The target is a nuclear transport factor 2 family protein from Vibrio cholerae.

Target sequence: MYDNLLYQKTKKYVEYFDRKDLDAIKSLLSESFKLIDPSVELVGKDKVLSYINEIFESVDKFGFKAVNVFVFHRVSVIEFKLTLGDTEIVGADIIDWDHQNKMKEMRAYLYQTAVYE

Starting nanobody, numbered sequentially along the chain: DVQLVESGGGLVHPGGSLRLSCAASGRTSRILAMGWFRQAPGKDREFVAAIRRRTGKTYYADSVQGRFTISRDNDKNSVYLQMNSLKPEDTAVYYCAASPYPFLSETNEGLVYWGRGTQVTVSS

Modelled complex:
Amino acid sequence: MYDNLLYQKTKKYVEYFDRKDLDAIKSLLSESFKLIDPSVELVGKDKVLSYINEIFESVDKFGFKAVNVFVFHRVSVIEFKLTLGDTEIVGADIIDWDHQNKMKEMRAYLYQTAVYE
Amino acid sequence: DVQLVESGGGLVHPGGSLRLSCAASGRTSRILAMGWFRQAPGKDREFVAAIRRRTGKTYYADSVQGRFTISRDNDKNSVYLQMNSLKPEDTAVYYCAASPYPFLSETNEGLVYWGRGTQVTVSS
Repeated sequence: MYDNLLYQKTKKYVEYFDRKDLDAIKSLLSESFKLIDPSVELVGKDKVLSYINEIFESVDKFGFKAVNVFVFHRVSVIEFKLTLGDTEIVGADIIDWDHQNKMKEMRAYLYQTAVYE
Repeated sequence: DVQLVESGGGLVHPGGSLRLSCAASGRTSRILAMGWFRQAPGKDREFVAAIRRRTGKTYYADSVQGRFTISRDNDKNSVYLQMNSLKPEDTAVYYCAASPYPFLSETNEGLVYWGRGTQVTVSS
């Protein structure tokens, strides 16, 4: 069932990211939050929020939707679709939660799907 | 679906300058970042410089900071790399890169389109 606290917080992250709510995203992050994706490795909440804001600023047409959300112990997995303009990028976010129920680390994997006309 | 064509490579003496150009064609409306990577013989391909399409923000590898300048012409779907104060260590094949993601990385293979490369040789 989907009443686990970390499951609900993971779904909130998806919602916050989809609507570009940086302050709401910030509330989920630990001070030493670490982001690893194919482009960067960043340590520190403020550096990661700045990086996220650059993604938000990159296009007019933006979206972020979960295909699936899974939680095992203190690890979340989001299978997602990211809309950047005319491009859809798919991938997975793996999130480690700390004992204060803040995001400690995210490992993101991204792929480009077929390009649309 | 996105094609990249580099030009401007060549042979130059140490301390000289070159300007590389890269023109994108095809589905260019999807490009959010463009930039340059380089590969010297026997070495891994390395990041040189990138520019965000929408904001124009630029990023440089430490080894070229202050000597190279990336610029863009969005109307021509082109980027340029002005390379000044060239050193023998800058000798490499220079590859244009473009991505539908705002950040370029060589490890993000599924999100990067590559040009054919242009040779830059810095030699006495």

All structures and binding effects described here are computed predictions, not measurements.

Q: What happens if we change the nanobody's threonine 107 to glutamate, in the CDR3 loop?

A: The substitution is predicted to be neutral. Thr107 hydrogen-bonds to the backbone of target Pro38, whereas glutamate only grazes that residue, so the bond seems dispensable. The starting sequence remains the working design.

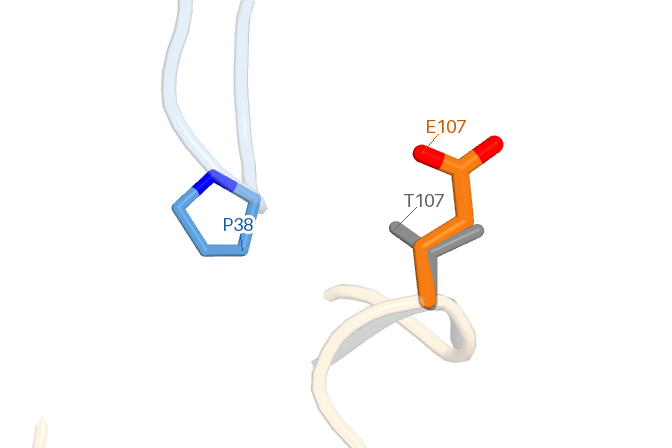
Threonine 107 to glutamate beside target Pro38, with the old side chain gray, the new one orange and the target blue. Dashes in these pictures mark polar contacts in a single prediction; the description keeps to bonds found in a majority of the models.

Q: What about phenylalanine 103 to isoleucine, also in CDR3?

A: This mutant comes out behind in the prediction. Phe103 rests against target Tyr51 and Glu54; isoleucine keeps Tyr51 but trades Glu54 for Ser39. A flat ring may cover this helix better than a branched chain, and Phe103 stays.

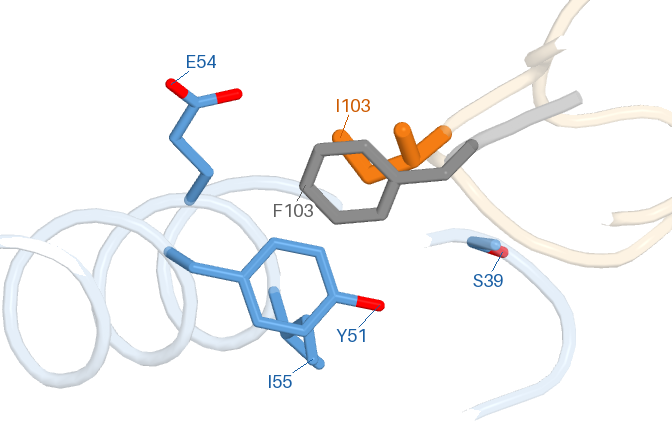
Phenylalanine 103 to isoleucine, with target Ser39, Tyr51, Glu54 and Ile55.

Q: How does leucine 111 to glutamate fare, further along CDR3?

A: It is expected to reduce affinity sharply. Leu111 lies against target Ile89 and Gln112, while the mutant cannot be placed reliably on the target. Burying a charge beside isoleucine is probably costly, and leucine is retained.

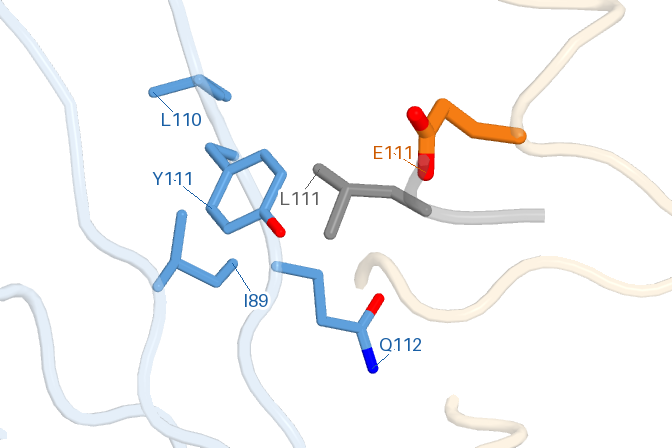
Leucine 111 to glutamate, with target Ile89, Leu110, Tyr111 and Gln112.

Q: And proline 100 to leucine, in the same loop?

A: The predicted effect is positive. Both side chains touch target Thr87, but the surroundings shift: binder Pro102 gains target Leu84, and binder Phe103 gains target Ile55. Meanwhile, binder Tyr101 loses target Ile89, and binder Tyr113 loses its hydrogen bond to target Gln112. Removing proline's rigid ring may let the loop settle differently. Leu100 enters the working design.

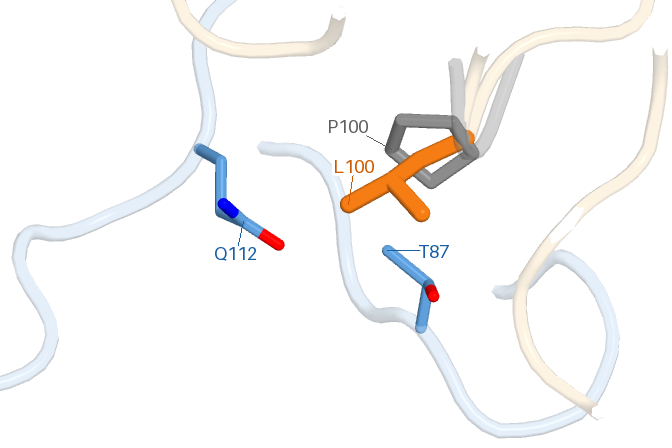
Proline 100 to leucine, with target Thr87 and Gln112.

Q: What if CDR2 takes both arginine 54 to tyrosine and tyrosine 59 to valine?

A: The pair is predicted to be deleterious and is dropped. Arg54 forms a salt bridge with target Asp60 and hydrogen bonds to the backbone of Glu57 and Val59; tyrosine keeps only the packing against Ser58 and Val59. At binder position 59, valine gives up a hydrogen bond to target Glu54. Either polar loss could matter.

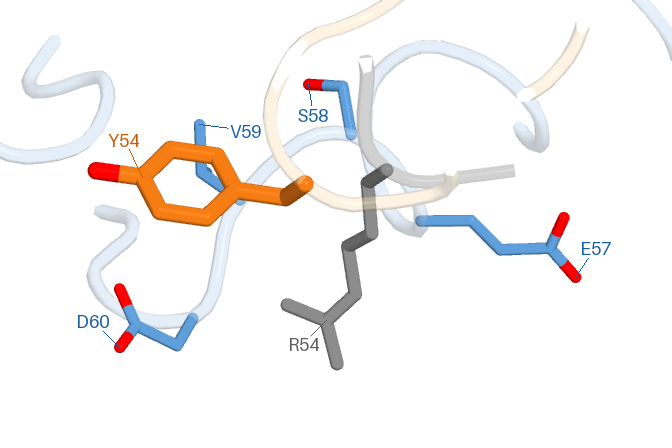
Arginine 54 to tyrosine, with target Glu57, Ser58, Val59 and Asp60.

Q: Staying in CDR2, what does arginine 52 to glutamate do?

A: The predicted effect is strongly negative. Arg52 makes a salt bridge with target Glu54, and no dependable binding arrangement emerges for the mutant. Repulsion between the two acids is the likely reason. Arg52 remains.

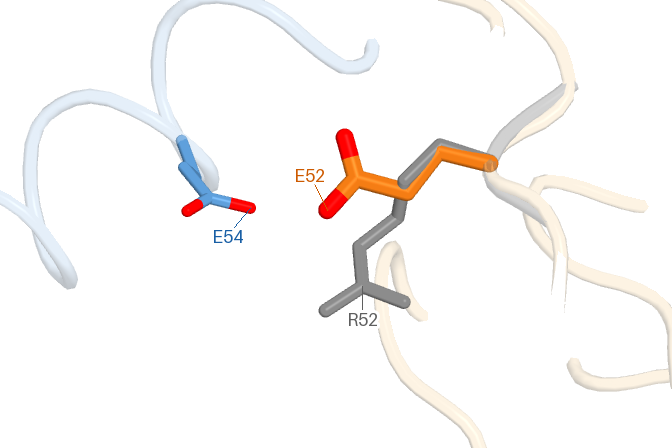
Arginine 52 to glutamate near target Glu54, with the mutant laid onto the earlier design's pose.

Q: Back in CDR3, what comes of serine 105 to glycine with glycine 110 to aspartate?

A: Together they are expected to reduce affinity, so neither is kept. Ser105 hydrogen-bonds to the backbone of target Pro38 and touches Ser39, while glycine holds neither contact. Binder Asp110 preserves the backbone hydrogen bond to target Gln112. The lost serine contacts or altered loop flexibility could be responsible.

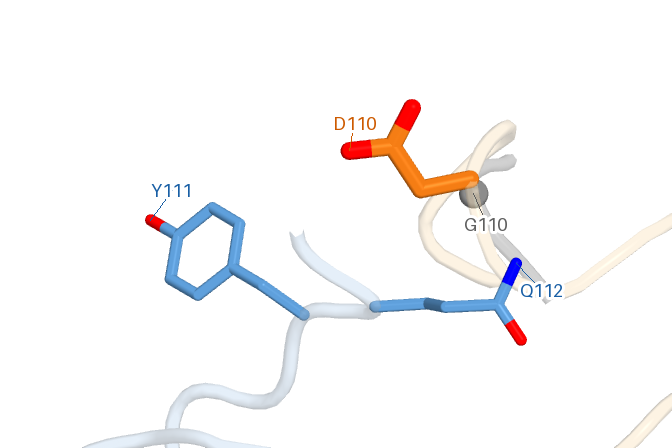
Glycine 110 to aspartate, with target Tyr111 and Gln112.

Q: How about phenylalanine 103 to methionine with asparagine 108 to valine?

A: The prediction puts this CDR3 mutant behind, and it is set aside. Methionine still meets target Tyr51 and Glu54 but exchanges Ile55 for Ser39. Valine touches target Pro38, as asparagine does. The resemblance to the isoleucine mutant suggests the missing ring matters, though the two substitutions are not separated.

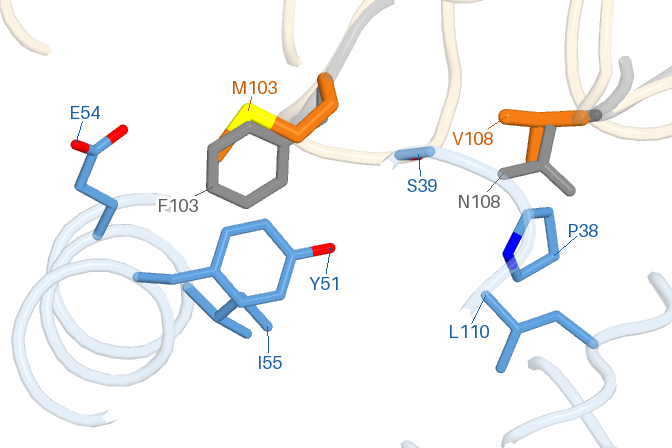
Phenylalanine 103 to methionine and asparagine 108 to valine, with target Pro38, Ser39, Tyr51, Glu54 and Ile55.

Q: What would you expect from leucine 111 to glutamine?

A: It comes out far behind in the prediction. The packing against target Ile89 and Gln112 gives way to an uncertain placement of the whole binder. Glutamine is uncharged, so charge alone cannot explain both mutants here; the site appears to need a hydrophobic side chain. Leu111 stays.

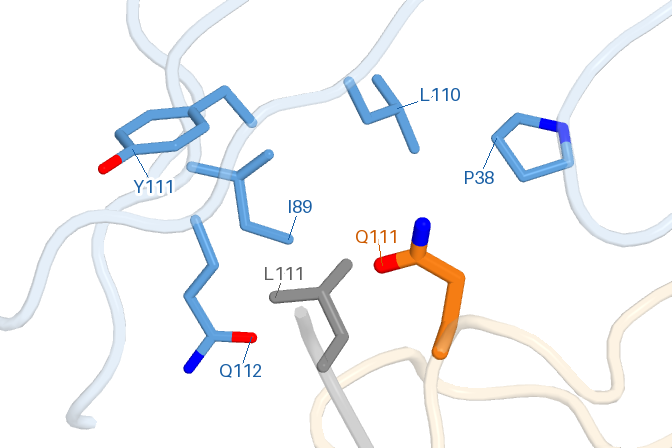
Leucine 111 to glutamine, with target Pro38, Ile89, Leu110, Tyr111 and Gln112.

Q: What follows from tyrosine 101 to valine, in CDR3?

A: This is predicted to be highly deleterious and is not adopted. Tyr101 hydrogen-bonds to target Tyr51 and nestles against Leu84 and Leu110. Valine merely brushes target Ser39, Leu84 and Ile89, and is probably too short to fill the space.

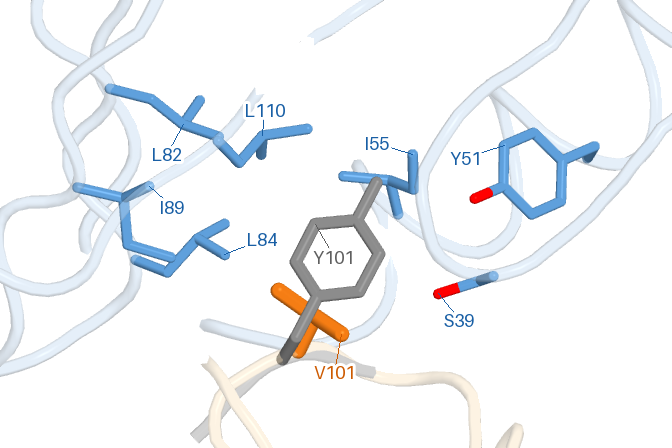
Tyrosine 101 to valine, with target Ser39, Tyr51, Leu84, Ile89 and Leu110.

Q: How does phenylalanine 103 to tryptophan compare with the working design?

A: The predicted effect is negative. Tryptophan retains target Tyr51 and Glu54 but loses Ile55, and binder Arg54 and Ser105 each lose a hydrogen bond to the target backbone. The larger ring may nudge the binder out of position, so Phe103 is kept.

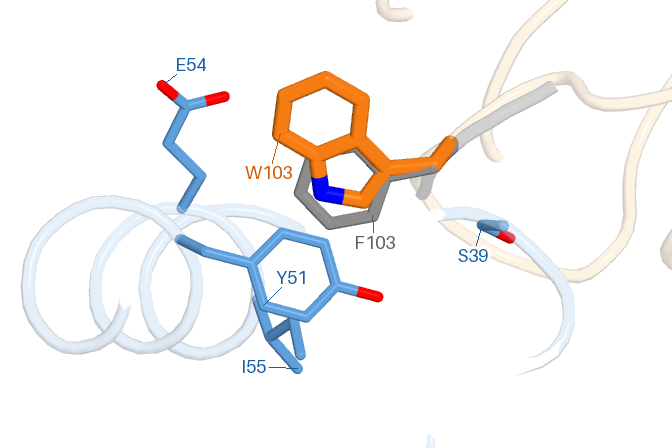
Phenylalanine 103 to tryptophan, with target Ser39, Tyr51, Glu54 and Ile55.

Q: And leucine 100 to tyrosine?

A: Affinity is expected to stay about the same, and Leu100 remains. Tyrosine leans on target Gln112 instead of Thr87. Two different side chains doing equally well fits the idea that the earlier gain comes from removing proline.

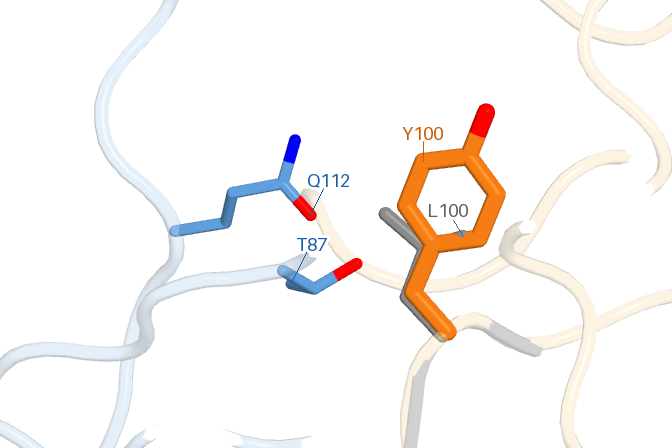
Leucine 100 to tyrosine, with target Thr87 and Gln112.

Q: What happens with tyrosine 101 to phenylalanine?

A: The mutant comes out level in the prediction, leaving Tyr101 in place. Phenylalanine cannot hydrogen-bond to target Tyr51, but it keeps Leu84 and Leu110 and adds Ile55. The ring seems to matter more than the hydroxyl.

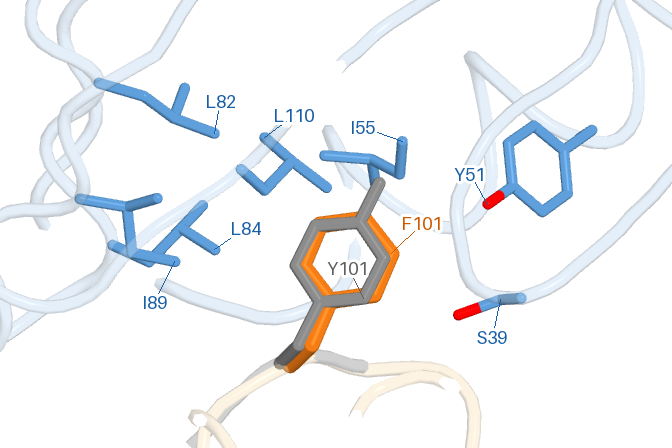
Tyrosine 101 to phenylalanine, with target Tyr51, Ile55, Leu84 and Leu110.

Q: What about tyrosine 101 to isoleucine?

A: It is expected to reduce affinity greatly and is discarded. Like valine, isoleucine makes only glancing contact with target Ser39, Leu84 and Ile89. Being hydrophobic is apparently not enough without the reach and flat face of an aromatic ring.

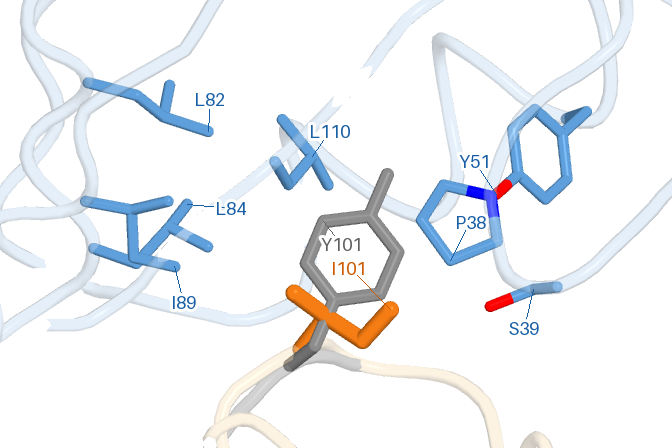
Tyrosine 101 to isoleucine, with target Ser39, Tyr51, Leu84, Ile89 and Leu110.

Q: What if arginine 54 to lysine is combined with threonine 107 to glutamate?

A: The pair is predicted to be beneficial, and both join the working design. Lys54 keeps the salt bridge to target Asp60 and the hydrogen bond to the backbone of Val59, though not that to Glu57. Glu107 rests against target Pro38 in place of a hydrogen bond. Its earlier neutrality hints that lysine contributes, but that result comes from a different working design, and the contacts do not explain the gain.

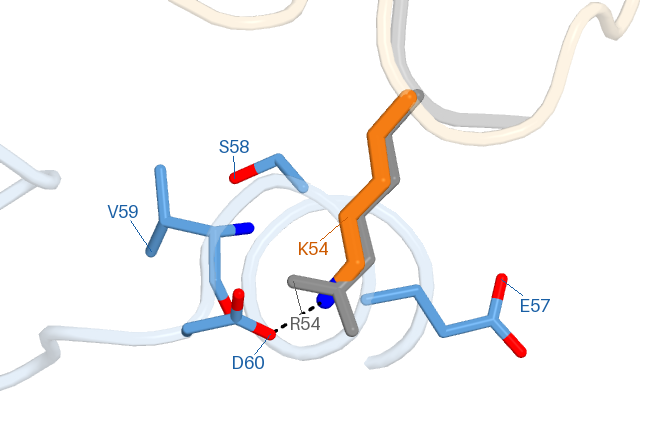
Arginine 54 to lysine, with target Glu57, Ser58, Val59 and Asp60.

Q: How does asparagine 108 to leucine fare, in CDR3?

A: It is expected to enhance affinity and is carried forward. In the working design, Asn108 hydrogen-bonds to target Ser39; leucine instead lies against Pro38, whose nonpolar ring plausibly suits it. Valine also reaches Pro38 in a mutant that falls behind, but it is shorter and comes paired with methionine at binder position 103.

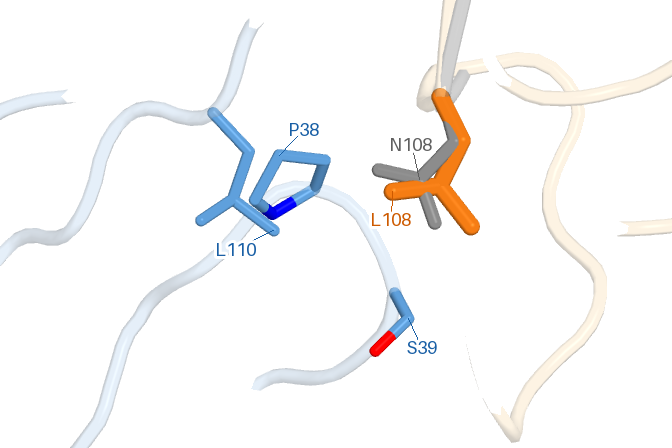
Asparagine 108 to leucine, with target Pro38, Ser39 and Leu110.

The best design overall carries arginine 54 to lysine, proline 100 to leucine, threonine 107 to glutamate and asparagine 108 to leucine. It comes out far ahead of the start in the prediction, with a confidently modelled interface.

Final sequence: DVQLVESGGGLVHPGGSLRLSCAASGRTSRILAMGWFRQAPGKDREFVAAIRRKTGKTYYADSVQGRFTISRDNDKNSVYLQMNSLKPEDTAVYYCAASLYPFLSEELEGLVYWGRGTQVTVSS

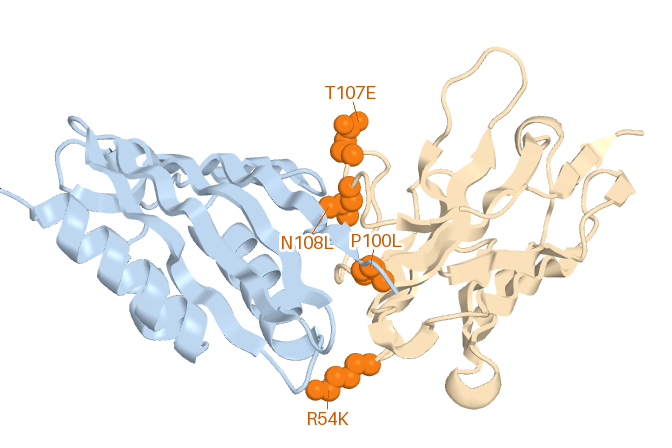
The final complex, with the target pale blue, the binder pale orange and the side chains that differ from the start as orange spheres.

Against this target, the predictions favor a hydrophobic CDR3 supported by a positively charged CDR2. In CDR3, that means tyrosine or phenylalanine at 101 against target Leu84 and Leu110, phenylalanine at 103 on the helix bearing target Tyr51, and leucine at 111 against target Ile89. Leucine suits position 108 beside target Pro38, and position 100 accepts leucine or tyrosine in preference to proline. In CDR2, the favored residues are arginine at 52 facing target Glu54 and a positive side chain at 54 facing target Asp60.

The predictions argue most strongly against an acid at binder position 52, a polar residue at 111 or a branched aliphatic one at 101. Isoleucine and tryptophan at 103 are also disfavored. Binder Tyr59, Ser105 and Gly110 look worth keeping, although that evidence comes only from paired substitutions.